Nanobody substitutions at the surface of 6-carboxy-5,6,7,8-tetrahydropterin synthase

The surface this nanobody covers on bacterial 6-carboxy-5,6,7,8-tetrahydropterin synthase is part helix and part loop, with nonpolar side chains lying among lysines and exposed backbone. All structures here are computed, and every effect on binding is judged from those models rather than measured.

Target sequence: MILVRKYSFQAARKLTKIAPDHICANLHGHTFHITIRIEGPINKKNDFVMDFYDIDKIFNKSVFNLLDHKYLNDIKGLESPTTENLAKWIWNKLVKKLPILKEVNVFENDVYGCVYKGD

Starting nanobody: QVQLQESGGGLVQPGGSLRLSCAASGSTSDVIWMGWYRQPPGKQREWVATIWTSGNIHYADSVKGRFAISRDNAKNTVYLQMNDLKPEDTAVYYCNANELLGESWGQGTQVTVSS

Co-folded model of the target and the binder:
Amino acid sequence: MILVRKYSFQAARKLTKIAPDHICANLHGHTFHITIRIEGPINKKNDFVMDFYDIDKIFNKSVFNLLDHKYLNDIKGLESPTTENLAKWIWNKLVKKLPILKEVNVFENDVYGCVYKGD
Amino acid sequence: QVQLQESGGGLVQPGGSLRLSCAASGSTSDVIWMGWYRQPPGKQREWVATIWTSGNIHYADSVKGRFAISRDNAKNTVYLQMNDLKPEDTAVYYCNANELLGESWGQGTQVTVSS
């Protein structure tokens, strides 16, 4: 059984390894849409794979509170805050607390996003 | 901060069983789950099993059907029943208490499956 939980946060960033005249080389704000997928069996005693309250506590402490309304470039590991690097950063913050984590999706809009499944 | 003490490791023949225990002491109010990791010789530490404070249980694929994690809340102790042991299960087994803002580890207990 796969559980799916979606989150969003707002943050500022600039991309530092692209052409200086590119629009994303300037400071800009973004809403980031995060989806996590967790896989496990349904527990016979409570009929849950995992309590969403536990998932939300972990995400808020490990990810949301560190990123929301922040300048991403000042955060260790996000000095080059591409969608790809953000997805990897979020995975690394979550996987030790959620050993059953299978996937992190980061979307910047309905069209553009990144899916990371760990390496 | 939680303090963890493992016990129950040892030498066992292939196909045998062992039961590991992890007694927790100190403040457990921030613990979200307890579980077991193992470090095989010359390899990185790998996750084995987790029991959440909610009672949900998860296993690594390599141990499903052979290992069983359980908890005795009265003794503040987590157990790992290991059945049908194989040489590849040889490792130092670590108890872990995971918290929202940190984690605690036991000293480890050696499990050796001798062919």
């Amino acid at each position: 059984m796969i559980l799916v939980r979606k989150y969003s946060f707002q943050a500022a960033r600039k991309l530092t390894k692209i052409a200086p005249d590119h629009i994303c080389a300037n400071l800009h704000g973004h809403t980031f849409h995060i989806t996590i997928r967790i896989e496990g069996p349904i527990n016979k005693k409570n009929d849950f794979v995992m309590d969403f309250y536990d998932i939300d506590k972990i995400f808020n402490k490990s990810v949301f509170n560190l990123l929301d309304h922040k300048y991403l470039n000042d955060i260790k590991g996000l000095e080059s805050p591409t969608t790809e690097n953000l997805a990897k950063w979020i995975w690394n913050k979550l996987v030790k607390k959620l050993p059953i984590l299978k996937e992190v999706n980061v979307f910047e809009n309905d069209v553009y996003g990144c899916v990371y499944k760990g390496d | 901060q939680v303090q963890l003490q493992e016990s129950g490791g040892g030498l066992v023949q292939p196909g045998g069983s062992l039961r590991l225990s992890c007694a927790a002491s100190g403040s457990t109010s921030d613990v979200i789950w307890m579980g077991w990791y193992r470090q095989p010789p010359g390899k990185q530490r790998e996750w084995v099993a987790t029991i959440w404070t909610s009672g949900n249980i998860h296993y690594a694929d390599s141990v499903k059907g052979r290992f069983a994690i359980s908890r005795d809340n009265a003794k503040n102790t987590v157990y790992l029943q290991m059945n049908d042991l194989k040489p590849e299960d040889t490792a130092v087994y670590y108890c872990n208490a995971n918290e929202l803002l940190g984690e605690s580890w036991g000293q480890g207990t050696q499990v050796t499956v001798s062919s």

Numbering runs sequentially along each chain, without an antibody scheme. Substitutions are always in the binder, and each variant is built on the best design so far, which I call the template.

1. The H58Y/L100R variant is predicted to bind more weakly than the starting template. H58 hydrogen-bonds to the backbone of target V49 and rests against target I100, while L100, in CDR3, lies on target K57 and I58. The variant has no reliable pose, so I can only suggest that arginine is unwelcome beside a lysine.

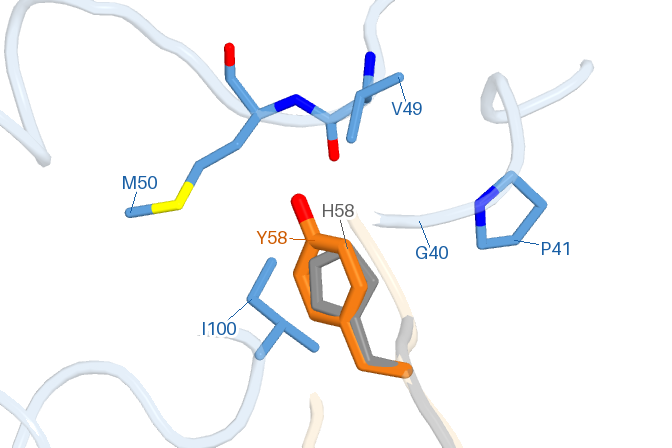
H58Y overlaid on the template's pose near target V49, M50 and I100, with the old side chain gray, the new one orange and target residues blue. These views use one predicted model apiece and draw its polar contacts as dashes; a bond that most other predictions lack is treated as absent in the text.

2. With G55S/L100W/L101M, the predicted affinity falls. In the template, the G55 backbone hydrogen-bonds to target N43, L100 covers target K57 and I58, and L101 only grazes target K61 and K97. Serine may restrict the CDR2 turn, or tryptophan may fit the helix poorly, but without a dependable model I cannot choose.

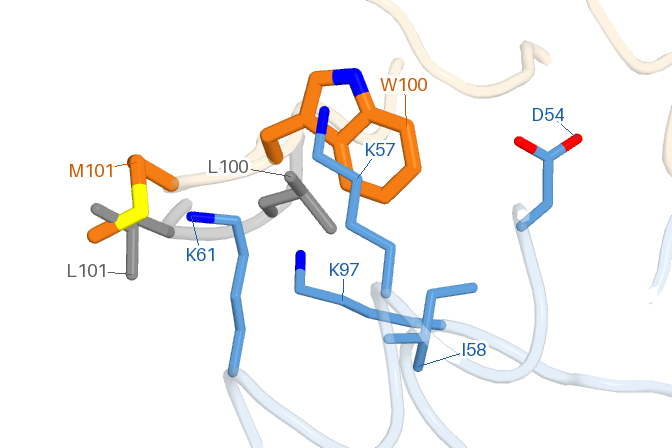
L100W and L101M beside target K57, I58, K61 and K97.

3. My reading of the prediction is that H58Y/N98Q strengthens binding. Y58 keeps histidine's contacts with target V49 and I100, and its larger ring also reaches target M50. Q98 still hydrogen-bonds to target K97, but now leans on target K96 instead of bonding to its backbone. Binder E103 also gains a salt bridge to that K96. Either substitution could be responsible, and both pass into the new template.

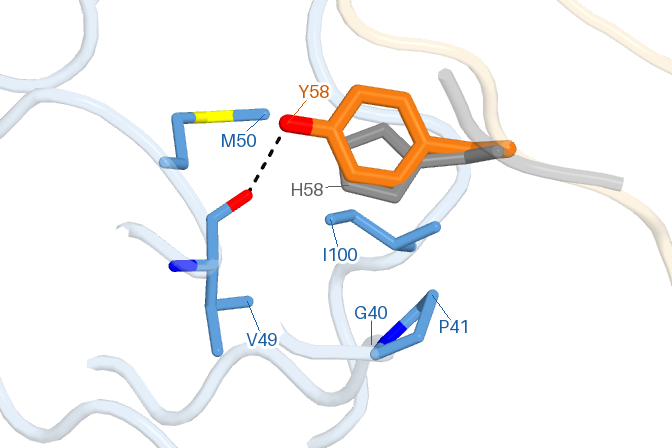
H58Y among target P41, V49, M50 and I100.

4. As a variant of this template, W52F/L100Y is predicted to be a far weaker binder. W52, in CDR2, spreads across target M50, D54, I58 and L98, and L100 shares target I58 with it. The variant cannot be placed with confidence. Perhaps, with the surrounding binder residues as they are, the new rings cannot settle together onto this patch.

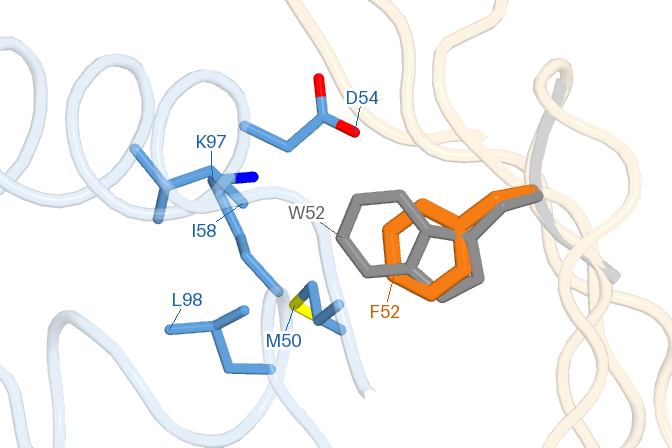
W52F overlaid on the template's pose, with target M50, D54, I58 and L98.

5. The computed consequence of W33N/N56S/L100Y is weakened binding. N33 keeps the hydrogen bond to the target K97 backbone but loses tryptophan's packing against target K97 and P99. The shorter S56 holds target N43 and lets go of target N46. Y100 retains leucine's contacts, reaches target K61, and hydrogen-bonds to target K57 and, through its backbone, target S62. Elsewhere some packing is gained, while binder G102 loses its backbone bond to target K97. The losses apparently outweigh the gains.

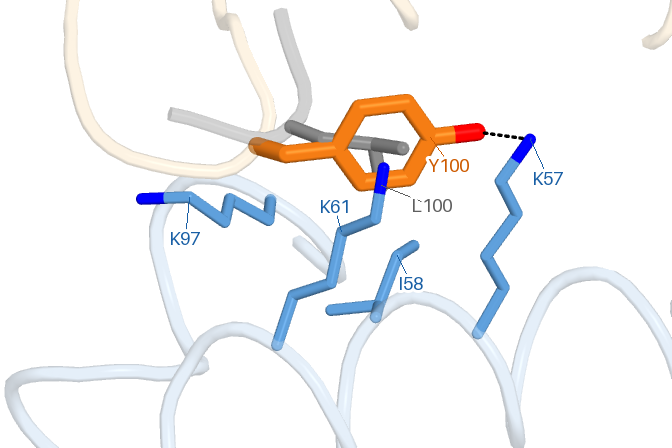
L100Y with target K57, I58, K61 and K97.

6. The binder is altered by T50E/Y58R/L100N, and its modelled grip is greatly loosened. T50 sits at the edge of target P99, Y58 lies on target M50 and I100, and L100 on target K57 and I58. No trustworthy pose emerges. All the replacements are charged or polar, and I suspect they are costly to bury against this largely nonpolar surface.

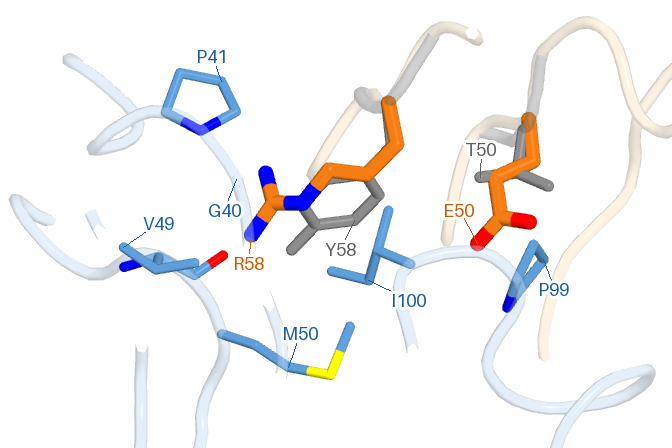
Y58R and T50E overlaid on the template's pose, near target V49, M50, P99 and I100.

7. Set against the template, Y58R/E103G is predicted to bind far more weakly. It removes both the ring that covers target M50 and I100 and the carboxylate that pairs with target K96. Glycine may also make CDR3 floppier. Any of these could matter, and the complex is too uncertain to show new contacts.

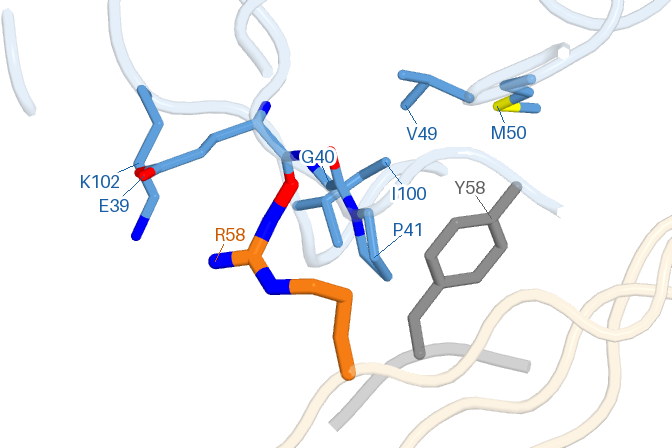
Y58R with target E39, V49, M50, I100 and K102.

8. With I32A/L100F/L101I, the computed affinity falls steeply. Binder I32 and L100 both press on target I58, whereas L101 is peripheral. Alanine probably cannot reach that isoleucine, and a rigid phenylalanine need not fit where leucine does, although there is no credible pose to check this against.

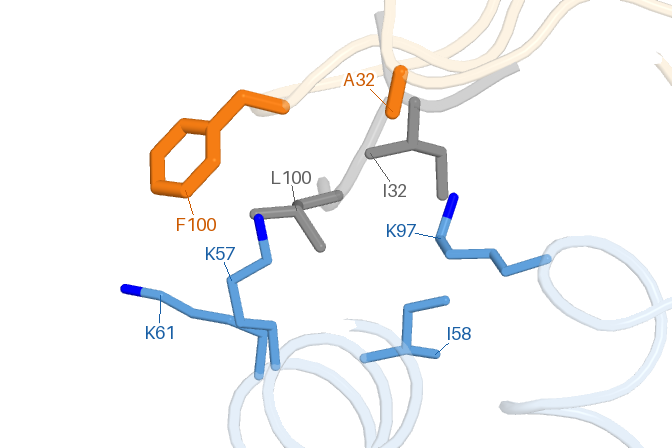
L100F and I32A overlaid on the template's pose, beside target K57, I58 and K61.

9. I expect from the model that I32Q/Y58V/E103W weakens binding severely. The variant's placement is unresolved, so I reason from the template. Glutamine puts an amide against nonpolar target I58, valine has no side-chain group to bond to the target V49 backbone, and tryptophan cannot form a salt bridge with target K96.

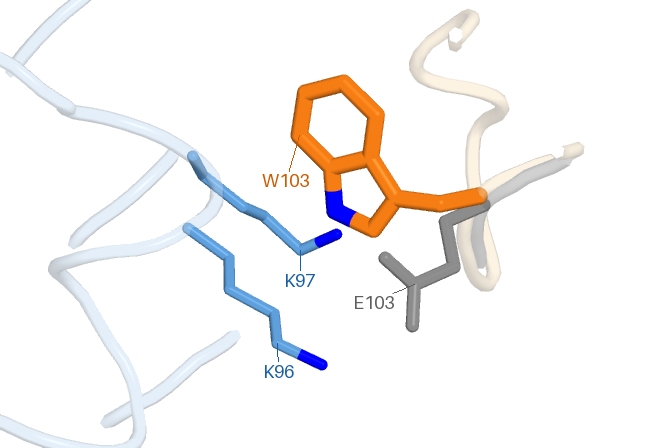
E103W overlaid on the template's pose, next to target K96 and K97.

10. The W33E/Q98D variant is modelled as a much weaker binder. W33 and Q98 both hydrogen-bond to target K97, and between them they cover target K96, K97 and P99. Acids might seem natural partners for these lysines, yet no convincing complex forms. One likely difficulty is that a carboxylate cannot donate a hydrogen bond to a backbone carbonyl, as an indole or amide can.

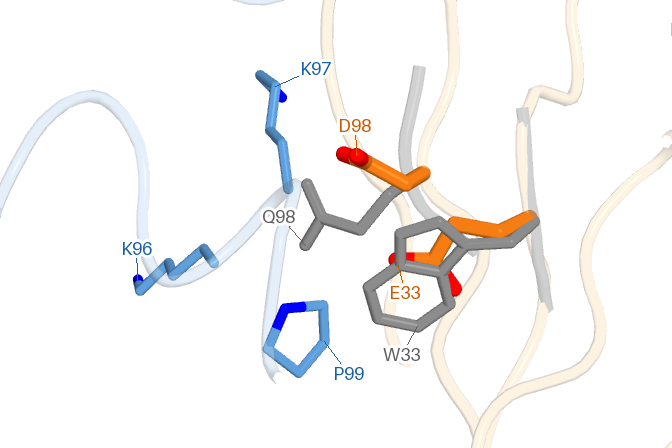
Q98D and W33E overlaid on the template's pose, with target K96, K97 and P99.

11. The predicted result of E99R/L100Y/G102E is weaker binding. Binder position 99 bonds to target K97 through its backbone, and arginine preserves this. Y100 extends leucine's packing to target K61. E102, however, loses glycine's backbone bond to target K97 and makes no lasting contact in return. A side chain there may disturb the loop, or the charge reversal at binder position 99 may suit the nearby lysines poorly.

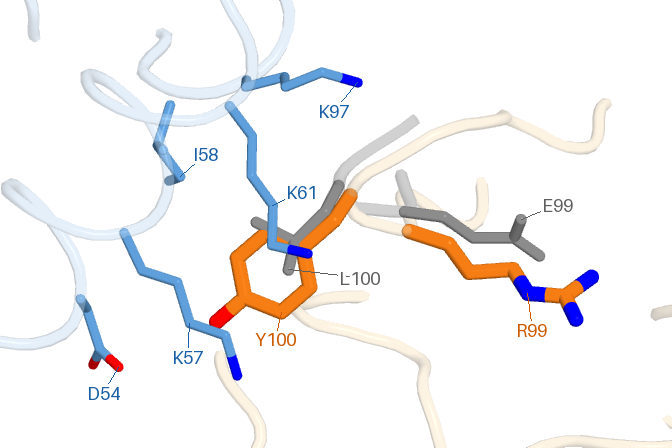
L100Y and E99R near target D54, K57, I58, K61 and K97.

12. Altering the binder by I32M/W52S/Q98E loosens its predicted hold considerably. Serine can replace little of the indole's broad contact with target M50, D54, I58 and L98. Methionine also changes the shape offered to target I58, and glutamate removes an amide donor beside target K97. With no reliable pose, I cannot divide the blame.

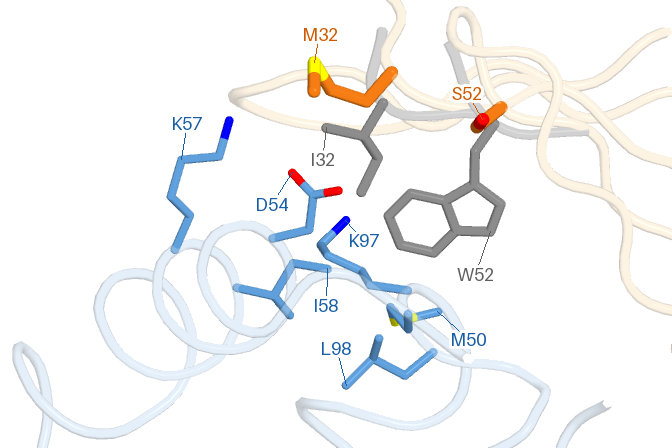
W52S and I32M overlaid on the template's pose, among target M50, D54, I58 and L98.

13. Compared with the template, Y58R/Q98R/L100I is computed to bind much more weakly. The model settles on no clear arrangement. By inference, R58 brings charge onto target M50 and I100, while R98 puts a positive group where glutamine met target K96 and K97. The milder change to isoleucine, over the target helix, cannot be judged separately.

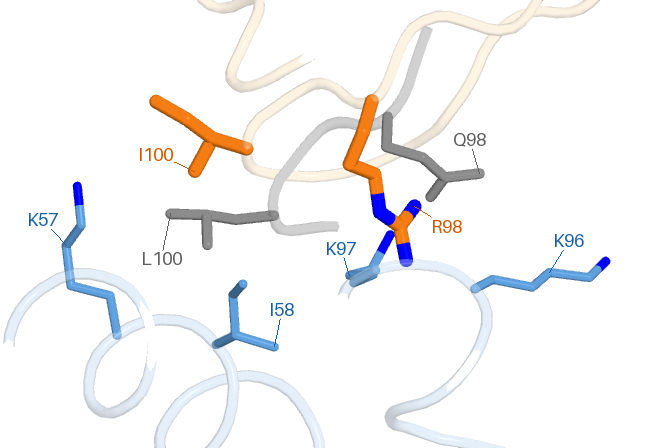
L100I and Q98R overlaid on the template's pose, with target K57, I58, K96 and K97.

14. With N56S/Q98W/G102E, the expected affinity drops sharply. In the template, N56 hydrogen-bonds to target N43 and N46, and both Q98 and the G102 backbone bond to target K97. The new contacts cannot be read with confidence, but tryptophan and glutamate may crowd CDR3 where it closes around that lysine.

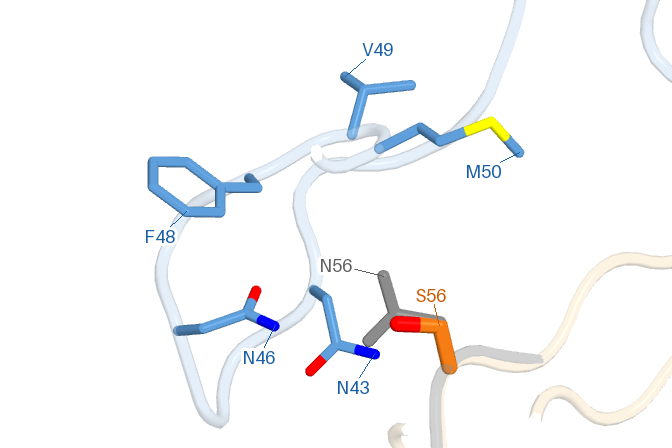
N56S overlaid on the template's pose, beside target N43, N46, F48 and V49.

15. I take the prediction to mean that Y58H/L101D leaves binding about unchanged. H58 keeps its contacts with target V49 and I100 but gives up target M50. D101 forms a salt bridge with target K61, which leucine only brushed. CDR2 also rearranges its hydrogen bonds: G55 takes over target N43 from N56, which gains the backbone of target F48 and V49. The effects may cancel, or each may be small, and the template stays.

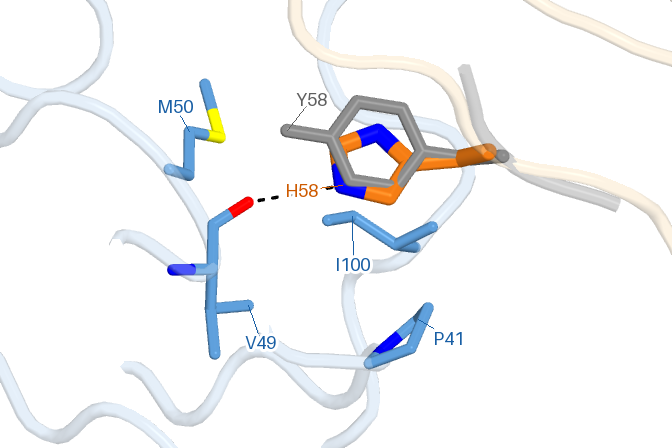
Y58H beside target P41, V49, M50 and I100.

16. As a variant of the template, W33N/W52F/L100Y is predicted to be a far stronger binder, and it becomes the new template. N33 gives up tryptophan's packing but bonds to the backbone of both target K96 and K97. F52 keeps target M50 and trades the indole's other contacts for target P99. Y100 lies along target K57, I58 and K61, with its backbone bonded to target S62. Binder I32, Y37 and T50 gain packing on target K97, K96 and P99 respectively, although W47 leaves target I100 and G102 loses its bond to target K97. Only W33N separates this design from variant 4, so it is decisive in this background, yet it did not suffice in variant 5, which had W52 and S56. My inference is that shrinking both tryptophans together lets the binder reseat itself.

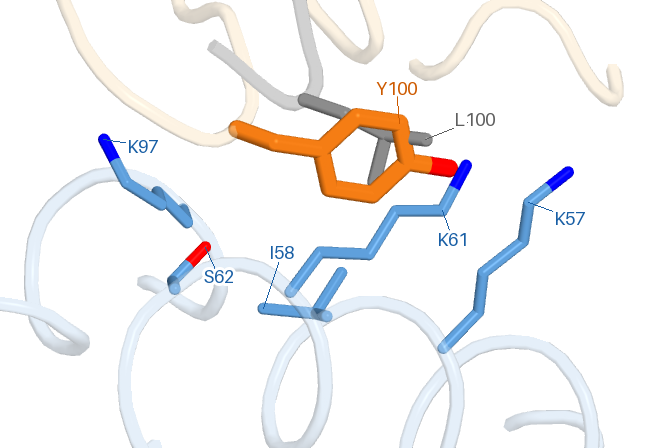
L100Y with target K57, I58, K61, S62 and K97.

17. The modelled consequence of T50V/L101I is essentially preserved binding. V50 rests on target P99 as threonine did, and I101 meets target L66, as leucine does in the current template. G102 regains its backbone bond to target K97, while F52 slips off target P99. Side chains of similar size seem to do the same job here, and neither substitution is carried forward.

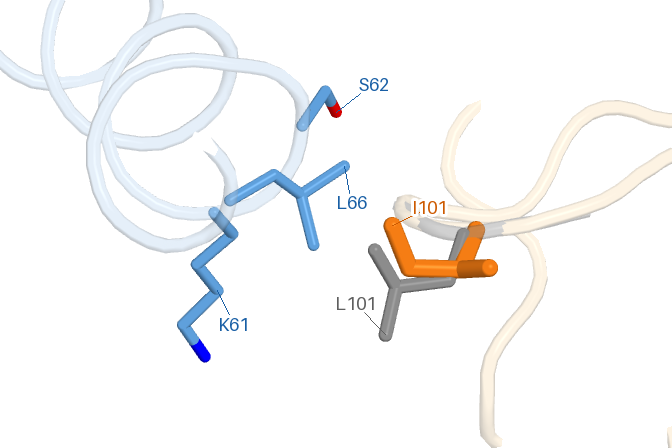
L101I near target K61, S62 and L66.

The best design overall is variant 16, which differs from the start by W33N/W52F/H58Y/N98Q/L100Y. It is predicted to bind far better than the starting nanobody, with a confidently modelled interface.

Final sequence: QVQLQESGGGLVQPGGSLRLSCAASGSTSDVINMGWYRQPPGKQREWVATIFTSGNIYYADSVKGRFAISRDNAKNTVYLQMNDLKPEDTAVYYCNAQEYLGESWGQGTQVTVSS

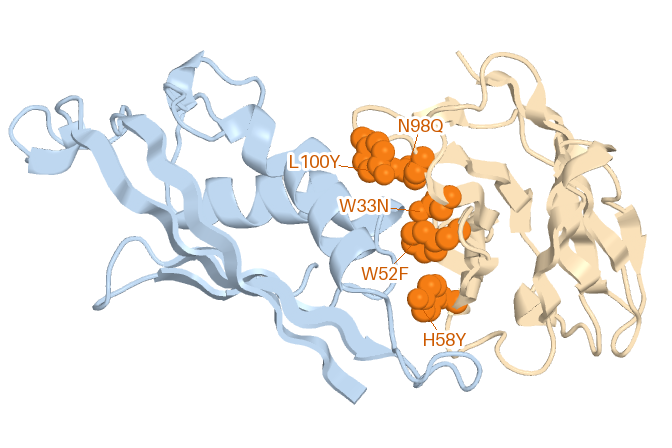
The whole final complex, with the target pale blue, the binder pale orange and the side chains that differ from the start as orange spheres.

The predictions favor a binder that surrounds target K96 and K97, engaging their backbone and aliphatic stems as well as their charge. Neutral amides at binder positions 33 and 98 supply hydrogen bonds, as does the E99 backbone. I32, Y37 and W105 provide packing, and E103 adds a salt bridge. The nonpolar target patch of M50, P99 and I100 takes aromatic rings from binder W47, F52 and Y58. At position 58 the favored ring also bonds to the target V49 backbone, which histidine can do too. Along the target helix from K57 to S62, binder Y100 is favored only in combination with N33 and F52, so I would keep those together. Binder positions 50 and 101 tolerate conservative changes.

The predictions disfavor variants with arginine or valine at binder position 58, a charged or bulky residue at 98, glutamate at 33 or 102, serine at 52 or 56, or a replacement for I32 or E103. Each of these came with other substitutions, so they are cautions about combinations and do not establish the cost of any single residue.